# Antibody Fv variants against a helix-turn-helix transcriptional regulator

Target, a regulator from Pseudomonadota: MEIREVLALNLRNCRQAQELSQEELAHRAEIDRTYISSLERCVYAASIDVLDRLAHVLGVEAADLLRRPDPGAEPAPTSET

Starting Fv: VH: QVQLQESGPGLVKPSETLSLTCTVSGFTVSRSVWHWVRQAPGKGLEWLGVIVPGGLKHYNTPFTSRLTISVDTSKNQFSLKLSSVTAADTAVYYCARQSSTGLGHWGQGTLVTVSS VL: EIVLTQSPDFQSVTPKEKVTITCRASQSVFKYLHWYQQKPDQSPKLLIKHASELESGIPSRFSGSGSGTDFTLTINSLEAEDAATYYCQQSNKLPLTFGQGTKLEIK

The predicted pose of the binder on its target:
């Protein structure tokens, strides 16, 4: 699993576990929703500073967003459809 | 609301650097995803690159060695530099803001002519 | 790189007619396909996002459909001001790419 896919999976899972829409996460992080959506779709890269900001809003560590899943972990449903 | 305006020299000599600035109002430049797109006279649209929150950039393959996109948060601007230009770089240059997954806000465009 | 091929390249049309423009992607872009209108000497204007979602302020005579690789822009009852060049654009994968354009002219 590529690192952008790891980030996308963990970001989506953490966001959904807190029942946050992409719009709500974006608002709290002071970032446009279009960028959150693009990260969850593996389109754009994220800097470590942006990663840390997202982690802070989600109440986790930046390292948690980069933690590779155990084999067989089920990915979260796509949120943009 | 959100307004984008390109500015810079309209005439650039071959082998020199094309330099443009997009001035943004109605939105904070550091929060959004910003694109440069160009259009040669009578031709279609060509995506040049993007800068994302946090300052990372993605450039279209032909431009990776010549293109620099940057942000100046104090002026709420982002910029384009294209080095070693030739007549093939003559185009109207647009700055744009990504909204949703499309490009929802565009500057009015500025023609840059590469000529001796 | 995802290539977008529009059809037709050019069409001369009579007002009040229905116009259909197609865009075919070389690989699936899911619903991440957008349509733009560009009038002479103007910047592009977003018409349709996500294949079928009409942008705010765009007349309802414009509609979009499709997913995956085959997409259609429809203008029901063409108006004179719809004479323009139309572009599709995908945002599924970098680099972002545009179709070659479809020019509509009024007969």
């Amino acid at each position: 699993m590529e690192i952008r896919e790891v980030l996308a999976l963990n970001l989506r899972n953490c966001r959904q576990a807190q029942e946050l829409s992409q719009e709500e996460l974006a608002h709290r992080a002071e970032i446009d929703r279009t960028y959150i959506s693009s990260l969850e779709r593996c389109v754009y890269a994220a800097s470590i500073d942006v990663l840390d900001r997202l982690a802070h809003v989600l109440g986790v560590e930046a390292a948690d967003l980069l933690r590779r899943p155990d084999p067989g972990a089920e990915p979260a449903p796509t949120s943009e459809t | 609301q959100v307004q984008l305006q390109e500015s810079g020299p309209g005439l650039v000599k071959p082998s020199e650097t094309l330099s443009l600035t997009c001035t943004v109002s109605g939105f904070t430049v550091s929060r959004s995803v910003w694109h440069w797109v160009r259009q040669a006279p009578g031709k279609g649209l060509e995506w040049l690159g993007v800068i994302v929150p946090g300052g990372l950039k993605h450039y279209n393959t032909p431009f990776t060695s010549r293109l620099t996109i940057s942000v100046d948060t104090s002026k709420n601007q982002f910029s384009l530099k294209l080095s070693s230009v030739t007549a093939a770089d003559t185009a109207v240059y647009y700055c744009a803001r990504q909204s949703s997954t499309g490009l929802g806000h565009w500057g009015q465009g500025t023609l840059v002519t590469v000529s001796s | 790189e995802i290539v977008l091929t529009q059809s037709p390249d050019f069409q001369s049309v009579t007002p009040k007619e229905k116009v259909t423009i197609t865009c075919r992607a070389s690989q699936s872009v899911f619903k991440y396909l957008h349509w733009y209108q560009q009038k002479p000497d103007q910047s592009p204007k977003l018409l349709i996002k996500h294949a079928s979602e009409l942008e705010s302020g765009i007349p309802s005579r414009f509609s979009g459909s499709g997913s995956g690789t085959d997409f259609t822009l429809t203008i029901n009852s063409l108006e004179a001001e719809d004479a323009a060049t139309y572009y599709c654009q995908q945002s599924n994968k970098l680099p972002l790419t545009f179709g070659q354009g479809t020019k509509l002219e009024i007969k």

The site spans helices and loops of the target. Its Y35 and Y44 meet VH V33 and V52, while VH L56 lies along its A45–S47 loop. Target D32 pairs with VH R97, and target R41 rests against VL Y32.

Binder residues are labelled VH or VL, and numbering is sequential along each chain. All structures and binding outcomes here come from computation, not measurement.

## VH K57->T and VL L96->F

The variant combining VH K57->T and VL L96->F ranks better than the start. VH position 57 has no stable target contact with either side chain. VL L96 also lacks one, but phenylalanine packs against target V43 and Y44, and VH Q98 and S100 gain contacts with target T34. The ring's longer reach plausibly helps, though neither substitution is tested alone. Both enter the running best.

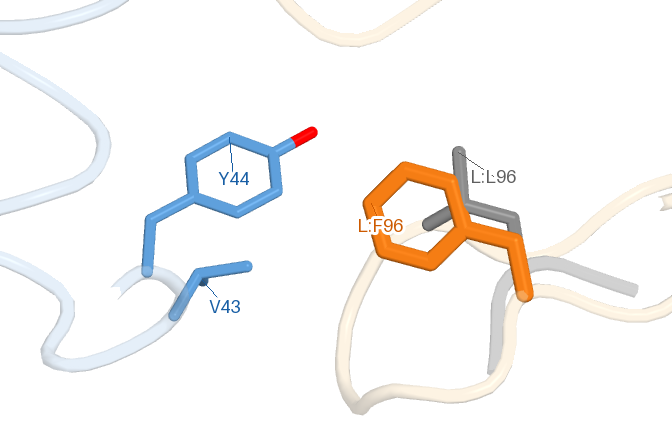
VL L96->F beside target V43 and Y44, with the old side chain gray, the new one orange and target residues blue. Here and below, any dashes link polar atoms that lie close in one sampled model; the text follows the consensus of the predictions, so the two can differ.

## VH L56->V

With VH L56->V, the modelled interaction gets stronger, and valine is carried forward. Both side chains at this CDR-H2 position lie against target A45, A46 and S47, so the contacts do not explain the gain.

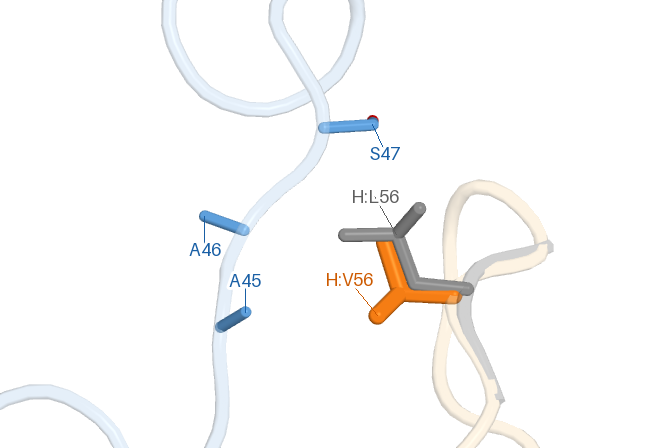
VH L56->V beside target A45, A46 and S47.

## VH V52->Y and P53->A

Together, VH V52->Y and P53->A rank far lower than the running best. The original CDR-H2 pair surrounds target Y35, with valine also touching target Y44 and proline target I31. The variant cannot be placed reliably. Crowding by tyrosine or loss of proline's rigidity could be responsible, and neither substitution is kept.

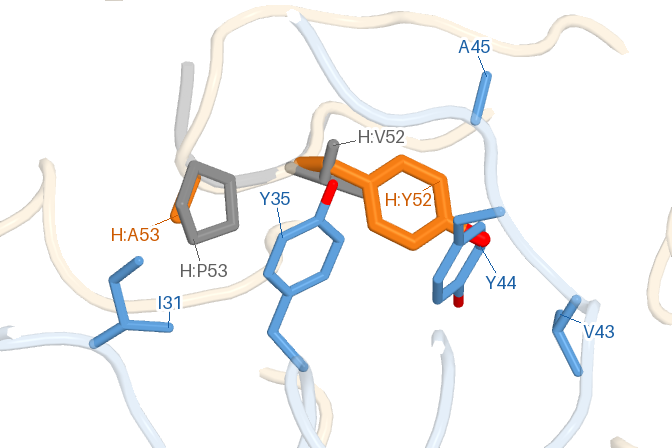
VH V52->Y and P53->A overlaid on the earlier pose, near target I31, Y35 and Y44.

## VH P53->M and V56->I

Pairing VH P53->M with V56->I greatly underperforms in silico. The original residues cover target I31, Y35 and A45–S47, but the variant has no dependable binding geometry. Both replacements are hydrophobic, which suggests that shape or loop conformation matters beyond hydrophobicity. The pair is dropped.

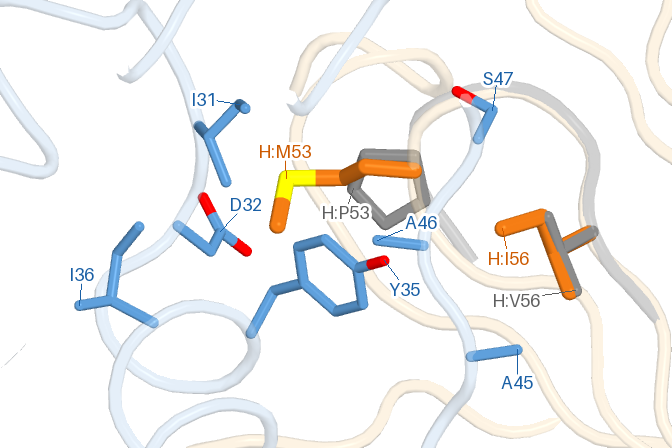
VH P53->M and V56->I on the earlier pose, near target I31, Y35 and A45–S47.

## VH V33->W

VH V33->W ranks far worse. Valine in CDR-H1 sits against target Y35 and Y44, whereas the tryptophan variant's placement is uncertain. The large indole probably cannot fit beside these two rings, and valine stays.

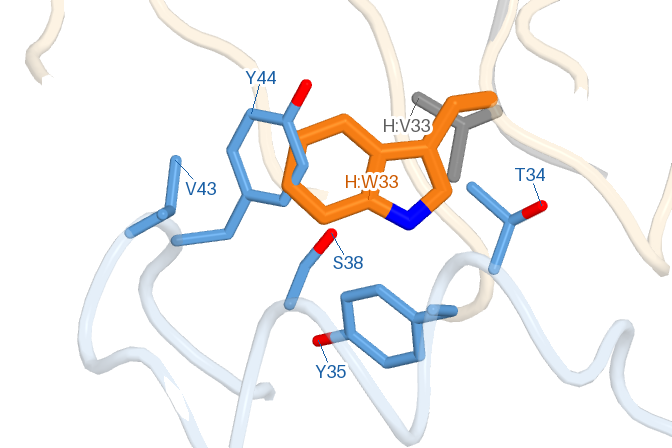
VH V33->W superimposed on the earlier pose, near target T34, Y35 and Y44.

## VH W34->L and P53->F

The combination of VH W34->L and P53->F is far inferior by the score and is discarded. Proline touches target I31 and Y35, while tryptophan makes no persistent target contact. No trustworthy complex emerges for the variant. Phenylalanine may crowd the interface, or losing tryptophan may disturb the antibody's own packing.

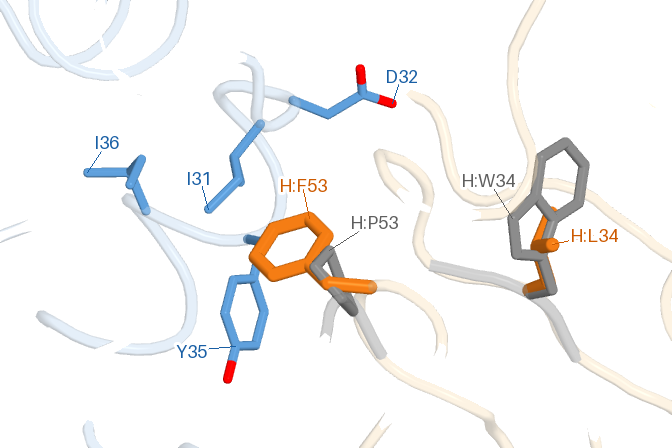
VH W34->L and P53->F on the earlier pose, with target I31, D32, Y35 and I36.

## VH F27->K and G54->I

With VH F27->K and G54->I, the design ranks much lower. Beforehand, phenylalanine in CDR-H1 leans on target D32 and glycine in CDR-H2 grazes target S47 and V50. Afterwards, the binding orientation is unresolved. Either lost aromatic packing or added bulk could explain this, and both substitutions are left behind.

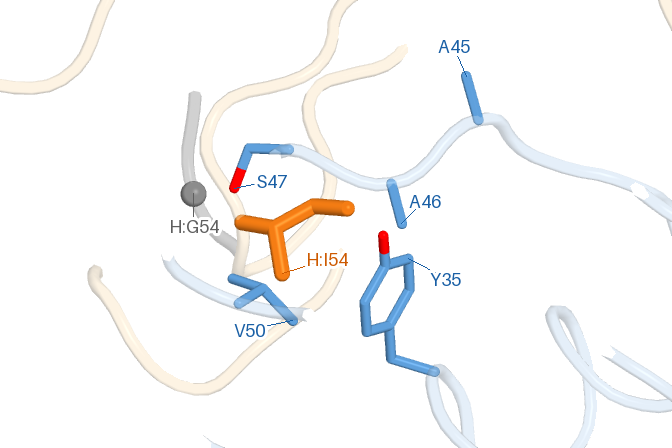
VH G54->I overlaid on the earlier pose, near target Y35, S47 and V50.

## VH Q98->M

The modelled interaction gets much weaker with VH Q98->M. Glutamine in CDR-H3 packs against target T34 and hydrogen-bonds to target Y44. Methionine only brushes target D32, T34 and Y44. It is similar in size but lacks the amide, suggesting that the polar group holds this contact together. Glutamine is retained.

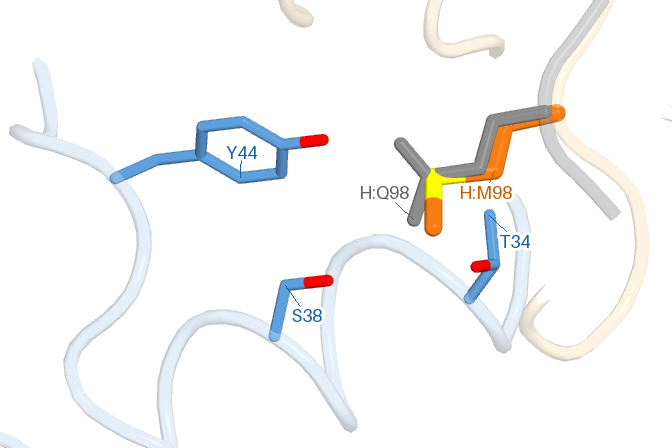
VH Q98->M with target T34, S38 and Y44.

## VH V52->I

On its own, VH V52->I underperforms heavily in silico. Valine's packing against target Y35 and Y44 gives way to an uncertain pose. Isoleucine adds just one methylene, so the fit here appears very tight. The running best keeps valine.

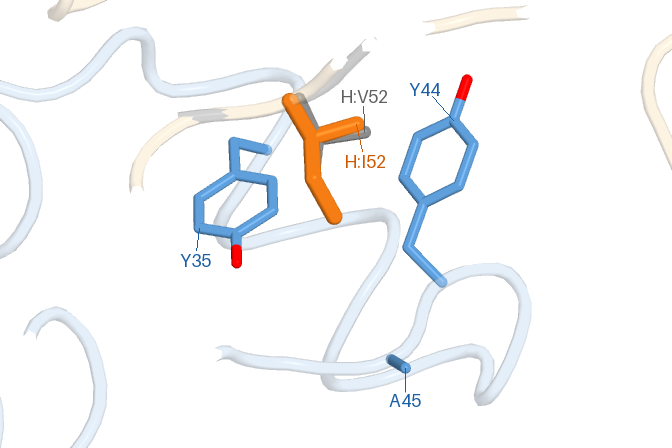
VH V52->I with target Y35, Y44 and A45.

## VH P53->L

VH P53->L ranks far worse and is not adopted. Proline nestles against target I31 and Y35, while the leucine variant finds no reliable placement. This isolated substitution suggests that proline's compact ring or its backbone constraint is important.

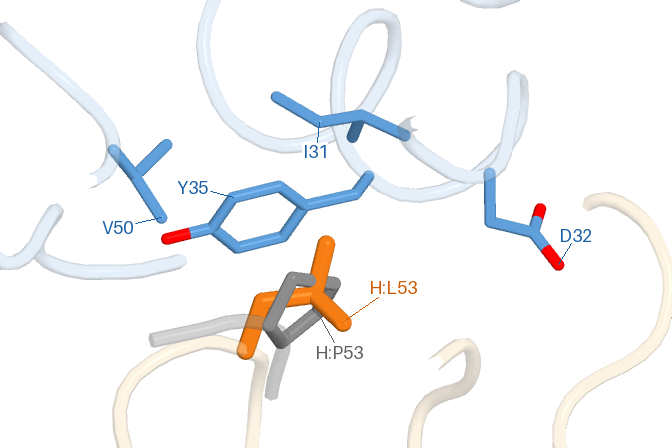
VH P53->L with target I31, D32, Y35 and V50.

## VH S99->D and S100->D

The variant with VH S99->D and S100->D outperforms the running best in silico. In CDR-H3, position 99 only skims target T34 before and after. VH position 100 exchanges a hydrogen bond to target R33 for a salt bridge and keeps its backbone hydrogen bond to target T34, which VH V33 now also touches. Charge pairing is a plausible explanation, although the two substitutions are not separated. Both are carried forward.

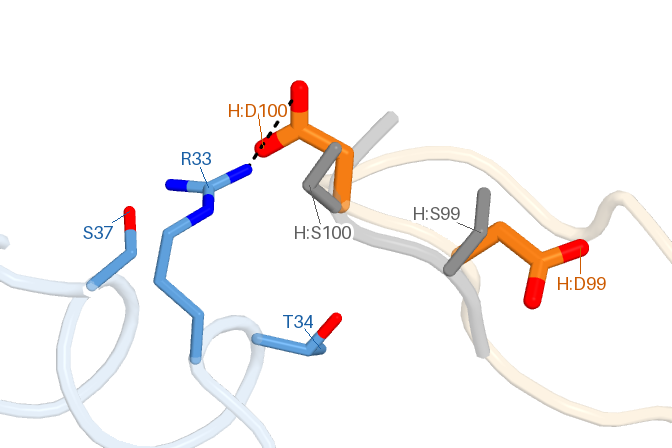
VH S99->D and S100->D with target R33, T34 and S37.

## VH S32->K and G54->E

Introducing VH S32->K and G54->E makes the modelled interaction far weaker. Lysine replaces serine's hydrogen bond to target D32 with packing and a salt bridge. Glutamate reaches further than glycine, touching target D49 and V50 and pairing with target R53, but its charge sits close to the like charge of target D49.

Meanwhile, VH V33, P53 and V56 lose their packing against target T34, I31 and A46, respectively. The new salt bridges apparently cannot offset the repulsion and disturbed fit. Neither substitution is kept.

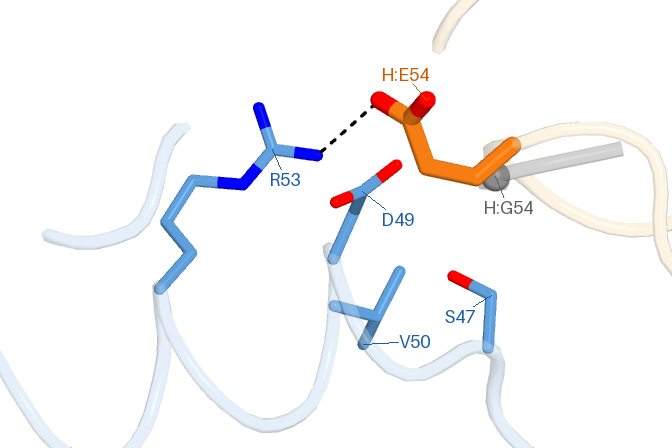
VH G54->E with target S47, D49, V50 and R53.

## VH P53->E

By the score, VH P53->E is far inferior. Glutamate preserves proline's contacts with target I31 and Y35, adding a hydrogen bond to the target D32 backbone and a salt bridge to target R53. However, target D32 loses its backbone hydrogen bond with VH R31 and its salt bridge with VH R97, and VH V56 leaves target A46. These losses probably outweigh the local gains, and proline stays.

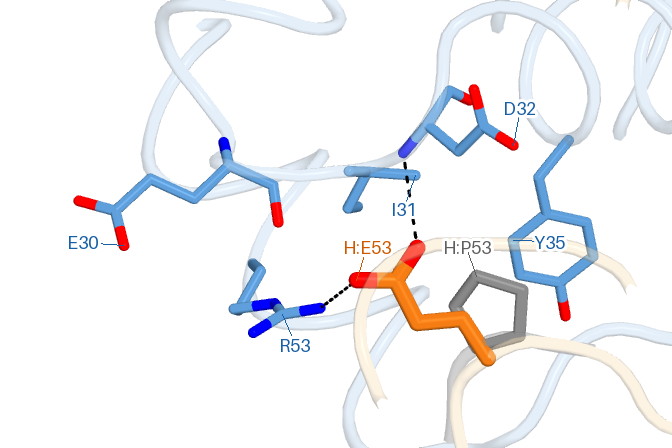
VH P53->E with target I31, D32, Y35 and R53.

## VH G54->L

VH G54->L ranks much lower. Where glycine makes only glancing contact, leucine packs against target D49, V50 and R53. VL Y32 gains a hydrogen bond to target R41, but VH V56 loses target A46. The loop may depend on glycine's small size or backbone freedom, and the running best retains it.

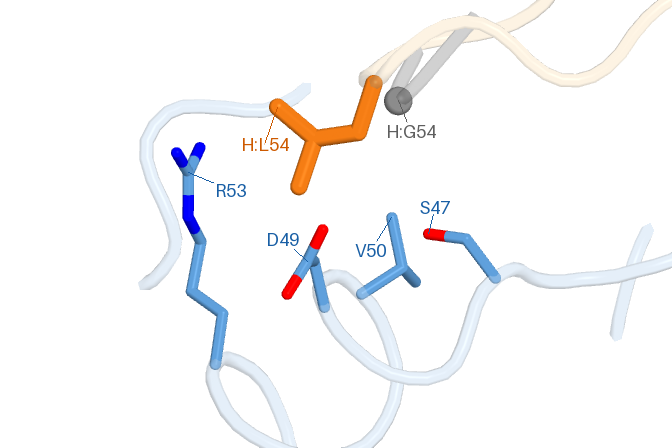
VH G54->L with target S47, D49, V50 and R53.

## VH V52->P and Q98->R

Combined, VH V52->P and Q98->R rank far worse. Both original residues engage target Y44, with valine also meeting target Y35 and glutamine target T34. The variant's pose is too uncertain to assign contacts. Proline may distort CDR-H2, and arginine may be too long or repelled by nearby target arginines. The pair is set aside.

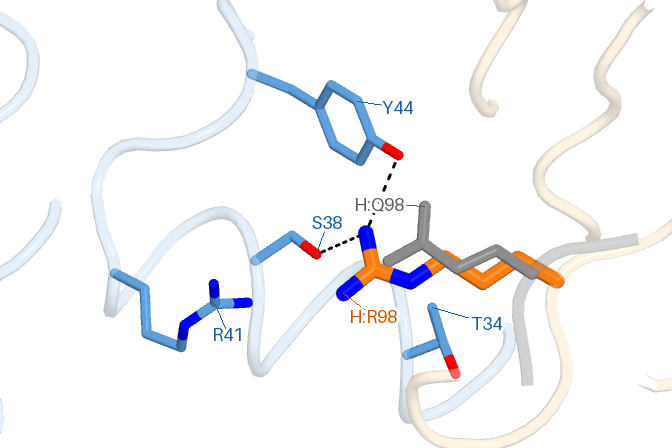
VH Q98->R with target T34, S38, R41 and Y44.

## VH T101->D

VH T101->D ranks higher and joins the running best. Threonine in CDR-H3 scarcely reaches target R41, whereas aspartate forms a salt bridge with it. As the only substitution here, it supports the inference that a negative charge suits this position.

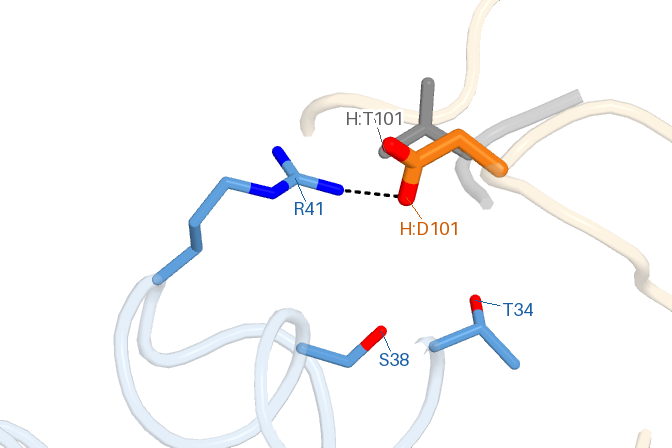
VH T101->D with target T34, S38 and R41.

## The overall best design

The best design carries VH L56->V, K57->T, S99->D, S100->D and T101->D, plus VL L96->F. It ranks far better than the start, and its interface is predicted with confidence.

Its sequence: VH: QVQLQESGPGLVKPSETLSLTCTVSGFTVSRSVWHWVRQAPGKGLEWLGVIVPGGVTHYNTPFTSRLTISVDTSKNQFSLKLSSVTAADTAVYYCARQDDDGLGHWGQGTLVTVSS VL: EIVLTQSPDFQSVTPKEKVTITCRASQSVFKYLHWYQQKPDQSPKLLIKHASELESGIPSRFSGSGSGTDFTLTINSLEAEDAATYYCQQSNKLPFTFGQGTKLEIK

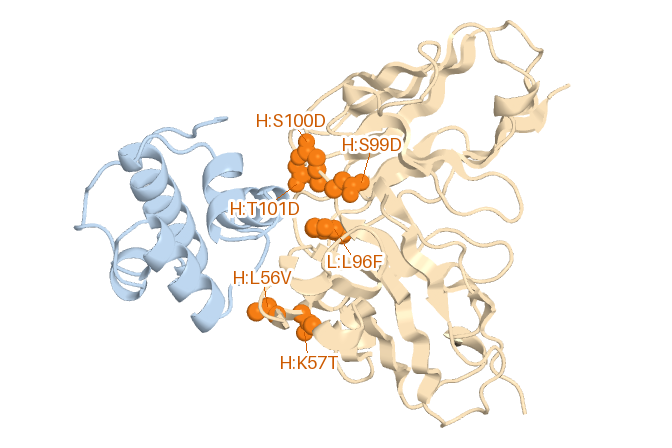
The whole final complex, with the target pale blue, the binder pale orange and side chains that differ from the start as orange spheres.

## What this target wants from a binder

The predictions favor compact hydrophobic residues around target I31, Y35 and Y44, supplied by VH V33, V50, V52 and P53. Along the target A45–S47 loop, they prefer valine to leucine at VH 56, with VH H58 hydrogen-bonding to the target backbone. VL L94 and F96 cover target V43 and Y44, although the phenylalanine is tested only alongside another substitution.

Around this core, the predictions favor matched polar partners. VH Q98 offers an amide to target Y44, while VH R31, S32 and R97 hold target D32. Acidic VH D100 and D101 meet target R33 and R41, with the clearest evidence for VH D101.

The computed rankings argue against enlarging VH V33 or V52, replacing VH P53 or G54, or removing the amide of VH Q98. They also disfavor extra contacts with target R53 that come at the expense of the existing fit.